Designing a Minibinder Against an Arginine-Lined Acetyltransferase Surface

A binder for this site must satisfy two kinds of chemistry at once. Part of the surface is a loop crowded with positively charged arginines, which favor negative or polar partners. Beside it lie helices with small greasy patches, which favor well-fitted nonpolar side chains, and a few acidic residues that repel negative charge. The target is an N-acetyltransferase from Actinomycetes, a member of a family of enzymes that move an acetyl group from acetyl-CoA onto another molecule. Every structure and every verdict on binding here is computed from a modeled interface, not measured in a laboratory.

Target sequence: MTTASTGRTDSRAPHDHPVCVRRATPADVAALVRLRALMLASMGKEVGDDRAPWRADAARWFAGRIPRADEFGAFVVEDPELGVVACAVGTCDGRAPSPADPSGLRGHVSNVCTDPRRRRRGHARACVDALLTWFREETRVATVGLHATGEGVGLYEAFGFAPPANPVLQLRMDRPPRFQPYERSLHGSSSAERALSATPDGTPSGVGDAGAGEGLSA
Starting binder, a 92-residue minibinder: MKDLSLQTKRELFMYAAVQVTMAEGNIDFSDLSPEEKAEAKQKLEDELDEIAKALGQTEEELLSPIQNSELLKAYQKGKKKYNEVIKKAKKR

In the starting model, the binder's first helix lies along the target's Leu38, Pro116 and Leu155, while Glu24, Glu45 and Glu59 form salt bridges with target Arg119. The fourth helix brings Leu72 and Tyr75 to the target helix containing Ala37, Leu38 and Ala41. This starting design is the first reference. Each variant is compared with the current reference and replaces it only if predicted to be better.

The first variant combines two replacements on helix 1, Ala17 to Val and Glu24 to Trp. Together they are predicted to impair binding, so the reference stays. Ala17 makes only slight contact with target Pro116 and Arg119, and Val17 packs against both. Glu24 forms a salt bridge with Arg119, whereas Trp24 packs on Arg120 instead. The lost charge pairing may outweigh the added packing, though the pair does not show which replacement matters.

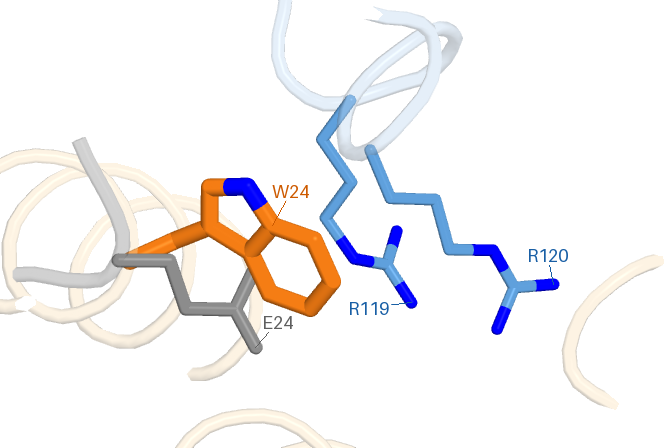
Close-up of Glu24 to Trp near target Arg119 and Arg120, with the old side chain in gray, the new one in orange and the target's residues in blue. Throughout, dashed lines are the polar contacts of just the one model drawn; the text goes by what most predictions agree on, which may be fewer bonds.

The next variant replaces Gly25, also on helix 1, with Ile. This brings a predicted gain, and the variant becomes the new reference. Gly25 has no side chain and only grazes target Leu155; Ile25 packs on Cys113 and Ala124. Nearby, Thr21 gains packing on Thr114 and Pro116. A likely reason is that glycine leaves a helix flexible, while a residue with a side chain steadies it and can also fill space.

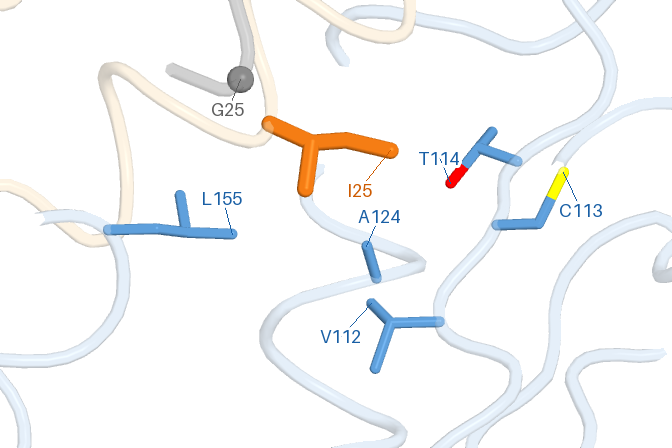
Close-up of Gly25 to Ile, with target Val112, Cys113, Thr114, Ala124 and Leu155.

Val18 to Gln and Asn26 to Glu come together on helix 1. The result is a large predicted loss, and the reference is kept. Val18 packs on target Leu38 and Pro116; Gln18 packs on Leu38 and Ser42. Asn26 packs on Leu155, but Glu26 sits close to target Glu151, which has the same charge. Putting a polar group on a greasy patch and a negative charge beside another are both plausible causes, and the pair does not separate them.

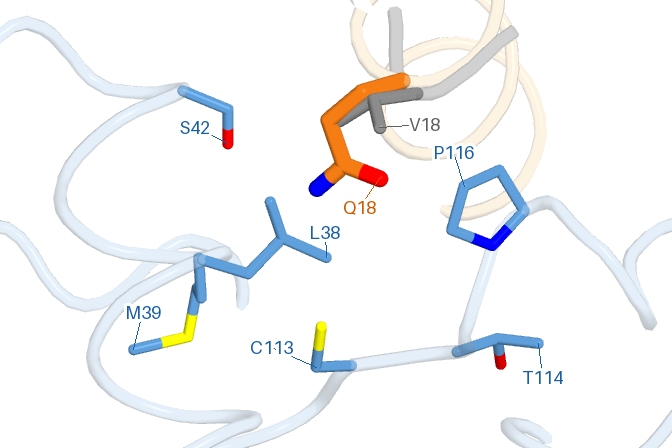
Close-up of Val18 to Gln, with target Leu38, Met39, Ser42, Cys113, Thr114 and Pro116.

At Thr21, on the same helix, the replacement is Ser. It is expected to hurt, and the reference is unchanged. Thr21 packs on target Thr114, Pro116 and Arg119. Ser21 keeps the last two contacts and its side chain hydrogen-bonds to the backbone of Thr114, but it no longer packs there. Serine lacks threonine's methyl group, and that small loss of greasy surface may cost more than the new hydrogen bond returns.

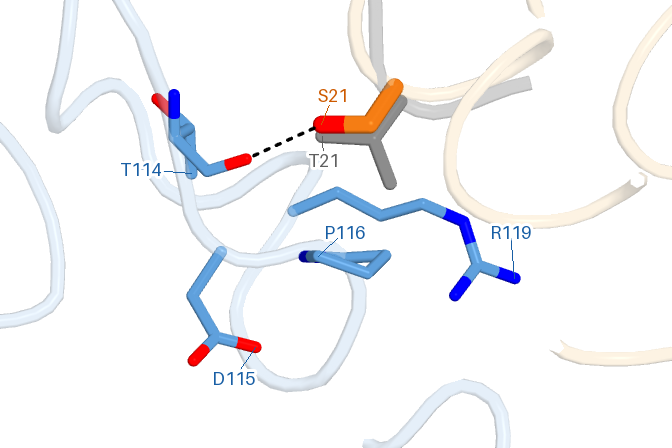
Close-up of Thr21 to Ser, with target Thr114, Asp115, Pro116 and Arg119.

Gln67, in the loop before helix 4, is replaced with Glu. Predicted binding is about the same, so the reference carries on. A negative charge near target Arg117 might look attractive, but both side chains make only marginal contact with it. The modeled pose also shifts, and Tyr75 stops packing on Leu38. The contact is probably too slight for the new charge to count for much.

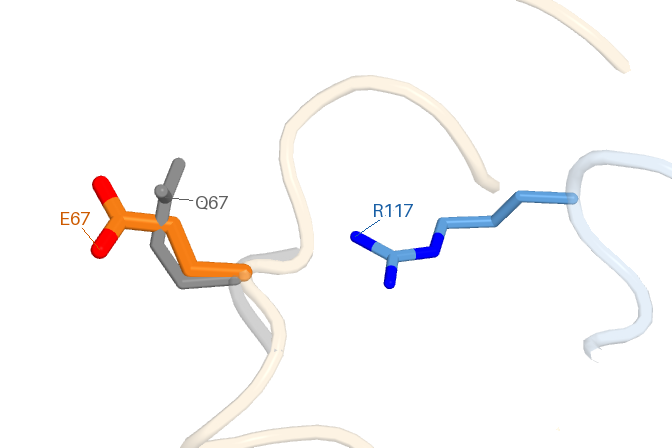
Close-up of Gln67 to Glu near target Arg117.

Position 25 is tested again, this time from Ile to Thr. The model expects little difference, and Ile25 remains in the reference. Ile25 packs on target Cys113 and Ala124, while Thr25 only brushes Val112 and Ala124. The lost packing alone would suggest a weaker result, so the contacts do not fully explain the tie. One reading is that much of the earlier gain came from removing glycine from the helix, which threonine does as well.

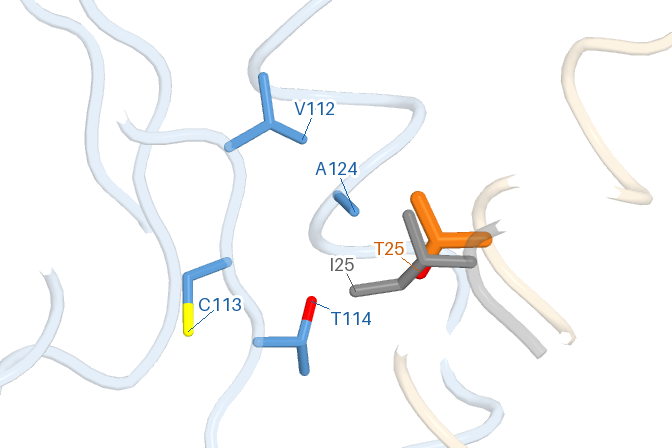
Close-up of Ile25 to Thr, with target Val112, Cys113, Thr114 and Ala124.

A double variant changes Ile25 to Gly and Phe29 to Met, one helical turn apart. It is predicted to impair binding, and the reference stands. Gly25 has no steady contact with the target. Phe29 packs on a broad set of target residues, Ala124, Arg125, Val128, Leu155, Tyr156 and Phe159; Met29 keeps Arg125, Val128, Tyr156 and Phe159. The return of a flexible, bare glycine is a reasonable suspect, but this variant alone cannot clear the methionine.

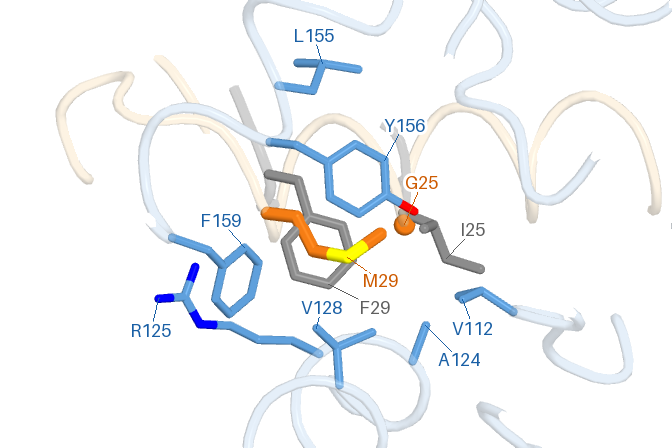
Close-up of Ile25 to Gly and Phe29 to Met, with target Val112, Ala124, Arg125, Val128, Leu155, Tyr156 and Phe159.

Asp28, near the end of helix 1, is replaced with Leu. A large predicted loss follows, and the reference does not change. In the reference, the backbone of Asp28 hydrogen-bonds to target Arg125; Leu28 packs on that arginine instead. The backbone hydrogen bond between Ser30 and Leu155 also disappears, as does the one from Tyr75's side chain to the backbone of Ala41. Exchanging an acidic residue for a greasy one beside an arginine probably suits the site poorly.

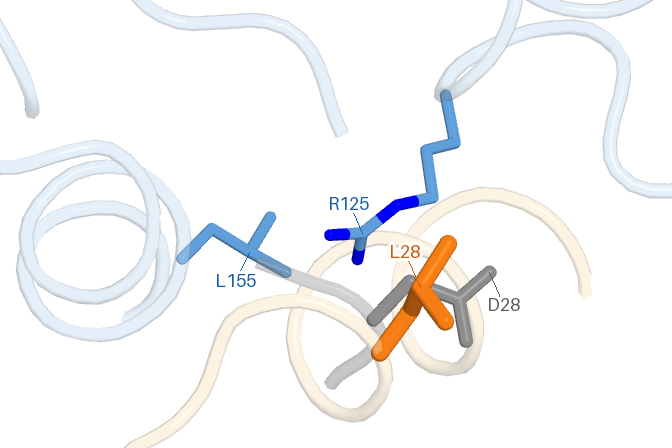
Close-up of Asp28 to Leu, with target Arg125 and Leu155.

On helix 4, Tyr75 is replaced with Met. Predicted binding barely moves, and the reference is retained. Tyr75 packs on target Leu38 and Ala41, and its side chain hydrogen-bonds to the backbone of Ala41. Met75 gives up that hydrogen bond but packs on Ala41 and Ser42, while Leu71 picks up contact with Leu38. Methionine's flexible, nonpolar side chain may make up for what the tyrosine provided.

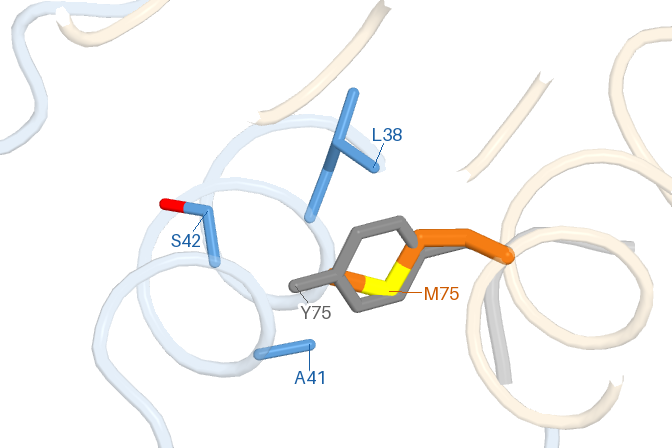
Close-up of Tyr75 to Met, with target Leu38, Ala41 and Ser42.

Glu45 to Leu, on helix 2, is paired with Leu72 to Phe, on helix 4. The pair is predicted to be far worse, and the reference remains. Glu45 forms salt bridges with target Arg119 and Arg120, and Leu72 packs on Ala37 and Val47. The model finds no placement of the variant it can trust, so the new contacts cannot be read. Losing a negative charge among arginines and crowding a small greasy pocket are both possible causes, with no way to divide the blame.

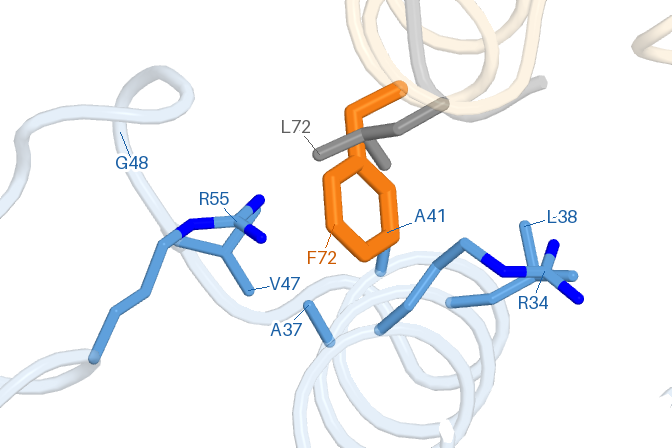
Close-up of Leu72 to Phe, with target Arg34, Ala37, Leu38, Ala41, Val47, Gly48 and Arg55.

Helix 2 also takes the next pair, Leu48 to Tyr and Asp49 to Ser. Binding is predicted to weaken, so the reference is untouched. Leu48 makes slight contact with target Arg119, and Tyr48 packs on it; position 49 has no steady contact either way. Elsewhere, Glu59 loses its salt bridge with Arg119. Trading that charge pairing for packing on the same arginine may be a poor exchange, though the two replacements are not tested apart.

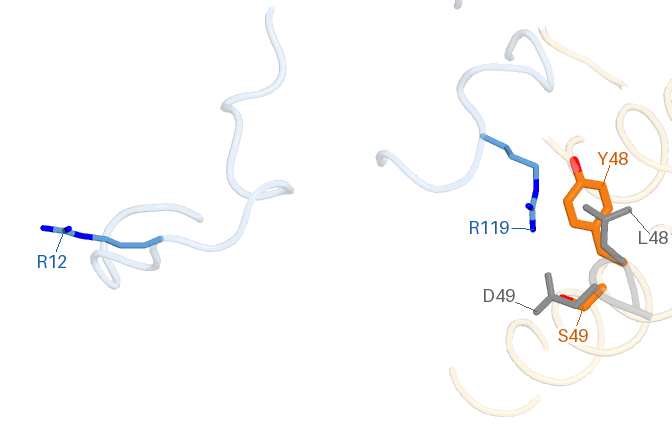
Close-up of Leu48 to Tyr and Asp49 to Ser, with target Arg12 and Arg119.

Glu24 is now replaced with Arg. The predicted loss is large, and Glu24 stays in the reference. In this comparison Glu24 sits at the edge of contact with target Arg119 and Arg120, and the variant has no reliable modeled pose. Even so, simple charge offers a reason: another positive group beside two arginines should be repelled.

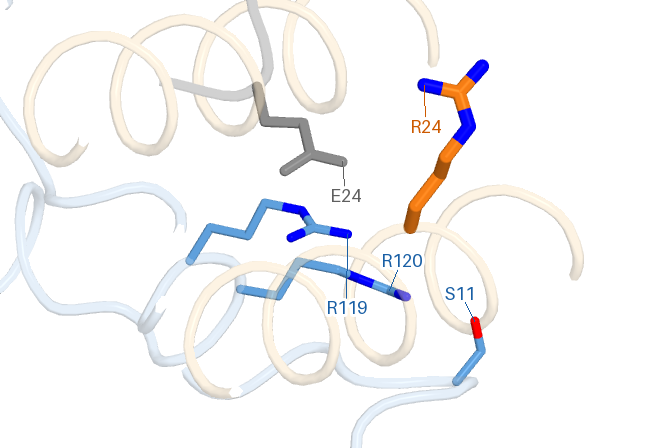
Close-up of Glu24 to Arg, with the variant laid onto the earlier design's pose near target Ser11, Arg119 and Arg120.

Glu45 returns on its own, replaced with His. The two designs are predicted to be nearly level, and the reference is kept. Glu45's salt bridges with target Arg119 and Arg120 give way to hydrogen bonds from His45 to the same two residues, and the packing on Arg120 remains. A polar side chain that can still hydrogen-bond to the arginines may be enough here.

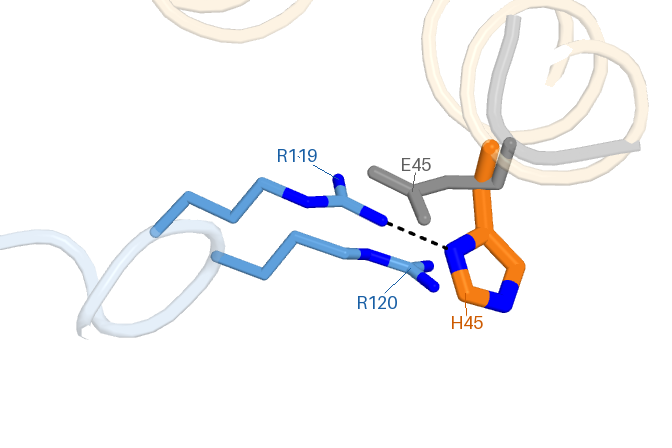
Close-up of Glu45 to His, with target Arg119 and Arg120.

Leu71, on helix 4, is replaced with Ile. No real change is predicted, and Leu71 stays. Leucine packs on target Arg117, while Ile71 packs on both Arg117 and Leu38. The two side chains are equally greasy and similar in size, which fits the near tie.

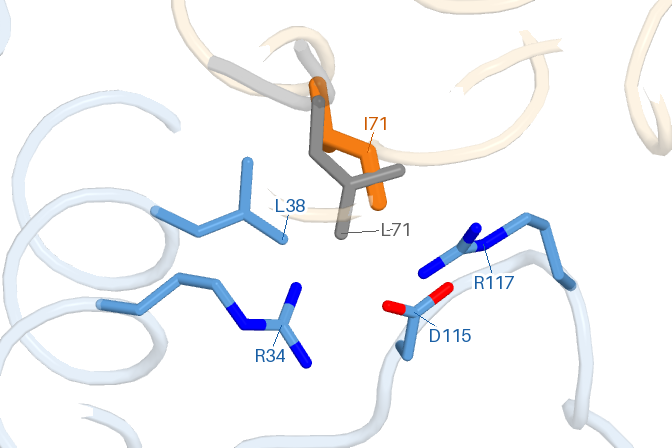
Close-up of Leu71 to Ile, with target Arg34, Leu38, Asp115 and Arg117.

Phe29 to Met and Tyr75 to Glu are combined across helices 1 and 4. Together they leave predicted binding about where it was, and the reference holds. Met29 keeps packing on target Arg125, Val128 and Leu155 but gives up Ala124, Tyr156 and Phe159. Glu75 barely meets Ala41, and the tyrosine's hydrogen bond is gone. Val18 and Met22 gain packing on Ser42, and Leu71 on Leu38, which may offset those losses.

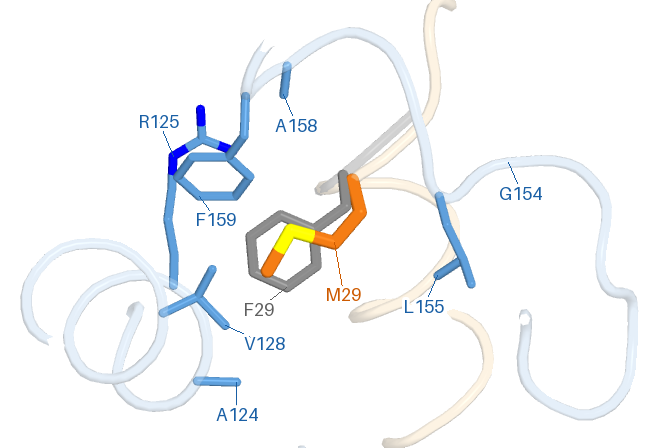
Close-up of Phe29 to Met, with target Ala124, Arg125, Val128, Gly154, Leu155, Ala158 and Phe159.

Two helix 4 replacements follow, Leu71 to Val and Lys90 to Met. The pair is predicted to improve binding, and it becomes the new reference. Val71 packs on target Leu38 as well as Arg117, and Leu72 also reaches Leu38, while Tyr75 lets go of it. Residue 90 has no steady contact before or after. Ile71 gains the same Leu38 contact without a predicted benefit, so the contacts do not explain this gain, and neither replacement can claim it.

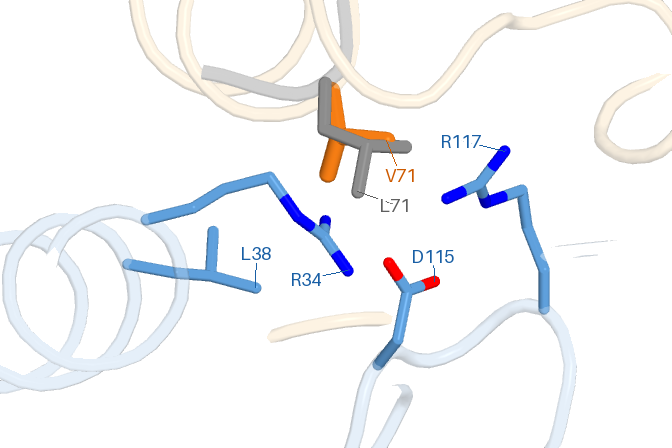
Close-up of Leu71 to Val, with target Arg34, Leu38, Asp115 and Arg117.

Glu24 is replaced once more, with Ala. This is expected to hurt badly, and the reference is unchanged. The glutamate's salt bridge with target Arg119 has no counterpart in alanine, whose side chain is small and uncharged. The model again gives no dependable pose, so the lost charge pairing is the simplest inference rather than something seen in new contacts.

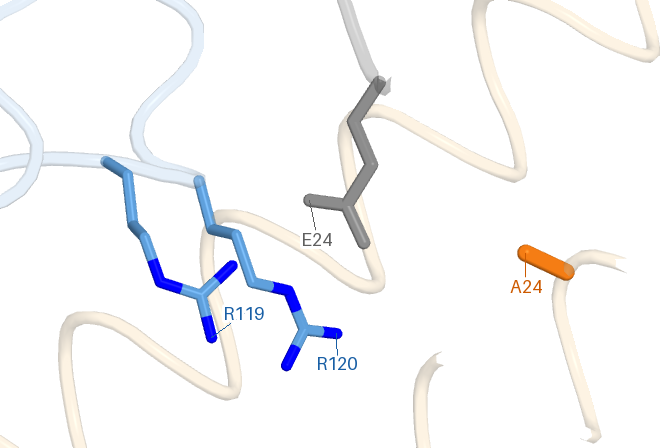
Close-up of Glu24 to Ala, with the variant laid onto the earlier design's pose near target Arg119 and Arg120.

The overall best design is therefore the starting binder with Gly25 to Ile, Leu71 to Val and Lys90 to Met. It is predicted to be far better than the start, with a confidently modeled interface.

Best design: MKDLSLQTKRELFMYAAVQVTMAEINIDFSDLSPEEKAEAKQKLEDELDEIAKALGQTEEELLSPIQNSEVLKAYQKGKKKYNEVIKKAMKR

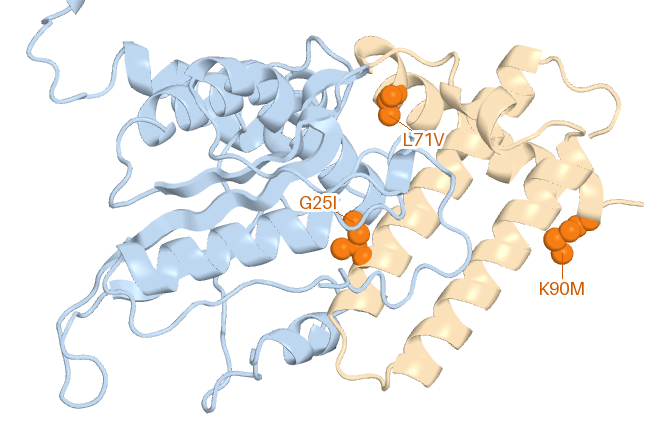
The whole final complex, with the target in pale blue, the binder in pale orange, and the side chains that differ from the start as orange spheres.

What does this target want from a binder? Facing Arg119 and Arg120, the predictions favor a glutamate at position 24: alanine and arginine there are each predicted to be far worse, and tryptophan also does worse, though alongside another replacement. Position 45 should carry a group that can pair with the same arginines, and either glutamate or histidine serves. Glu59 adds another salt bridge to Arg119 but is never replaced, so its own worth is untested.

Along helix 1, position 25 favors a side chain over glycine, with isoleucine and threonine predicted to be about equal. Position 21 favors threonine over serine, and position 28 favors aspartate over leucine. Val18 and Asn26 are best kept, with some doubt, because their replacements are tested only as a pair. Position 29 wants a sizable nonpolar side chain; methionine seems tolerable there, but it too is tested only in pairs.

On helix 4, position 71 suits a greasy side chain that packs on Leu38 and Arg117, although valine's advantage is not separated from the change at position 90. Leu72 fills the small patch around Ala37 and Val47, and a larger phenylalanine is a risk not tested alone. Position 75 is forgiving: methionine is predicted to match tyrosine. The things to avoid are positive charge beside the arginine loop, negative charge near Glu151, and giving up a salt bridge merely to gain packing on an arginine.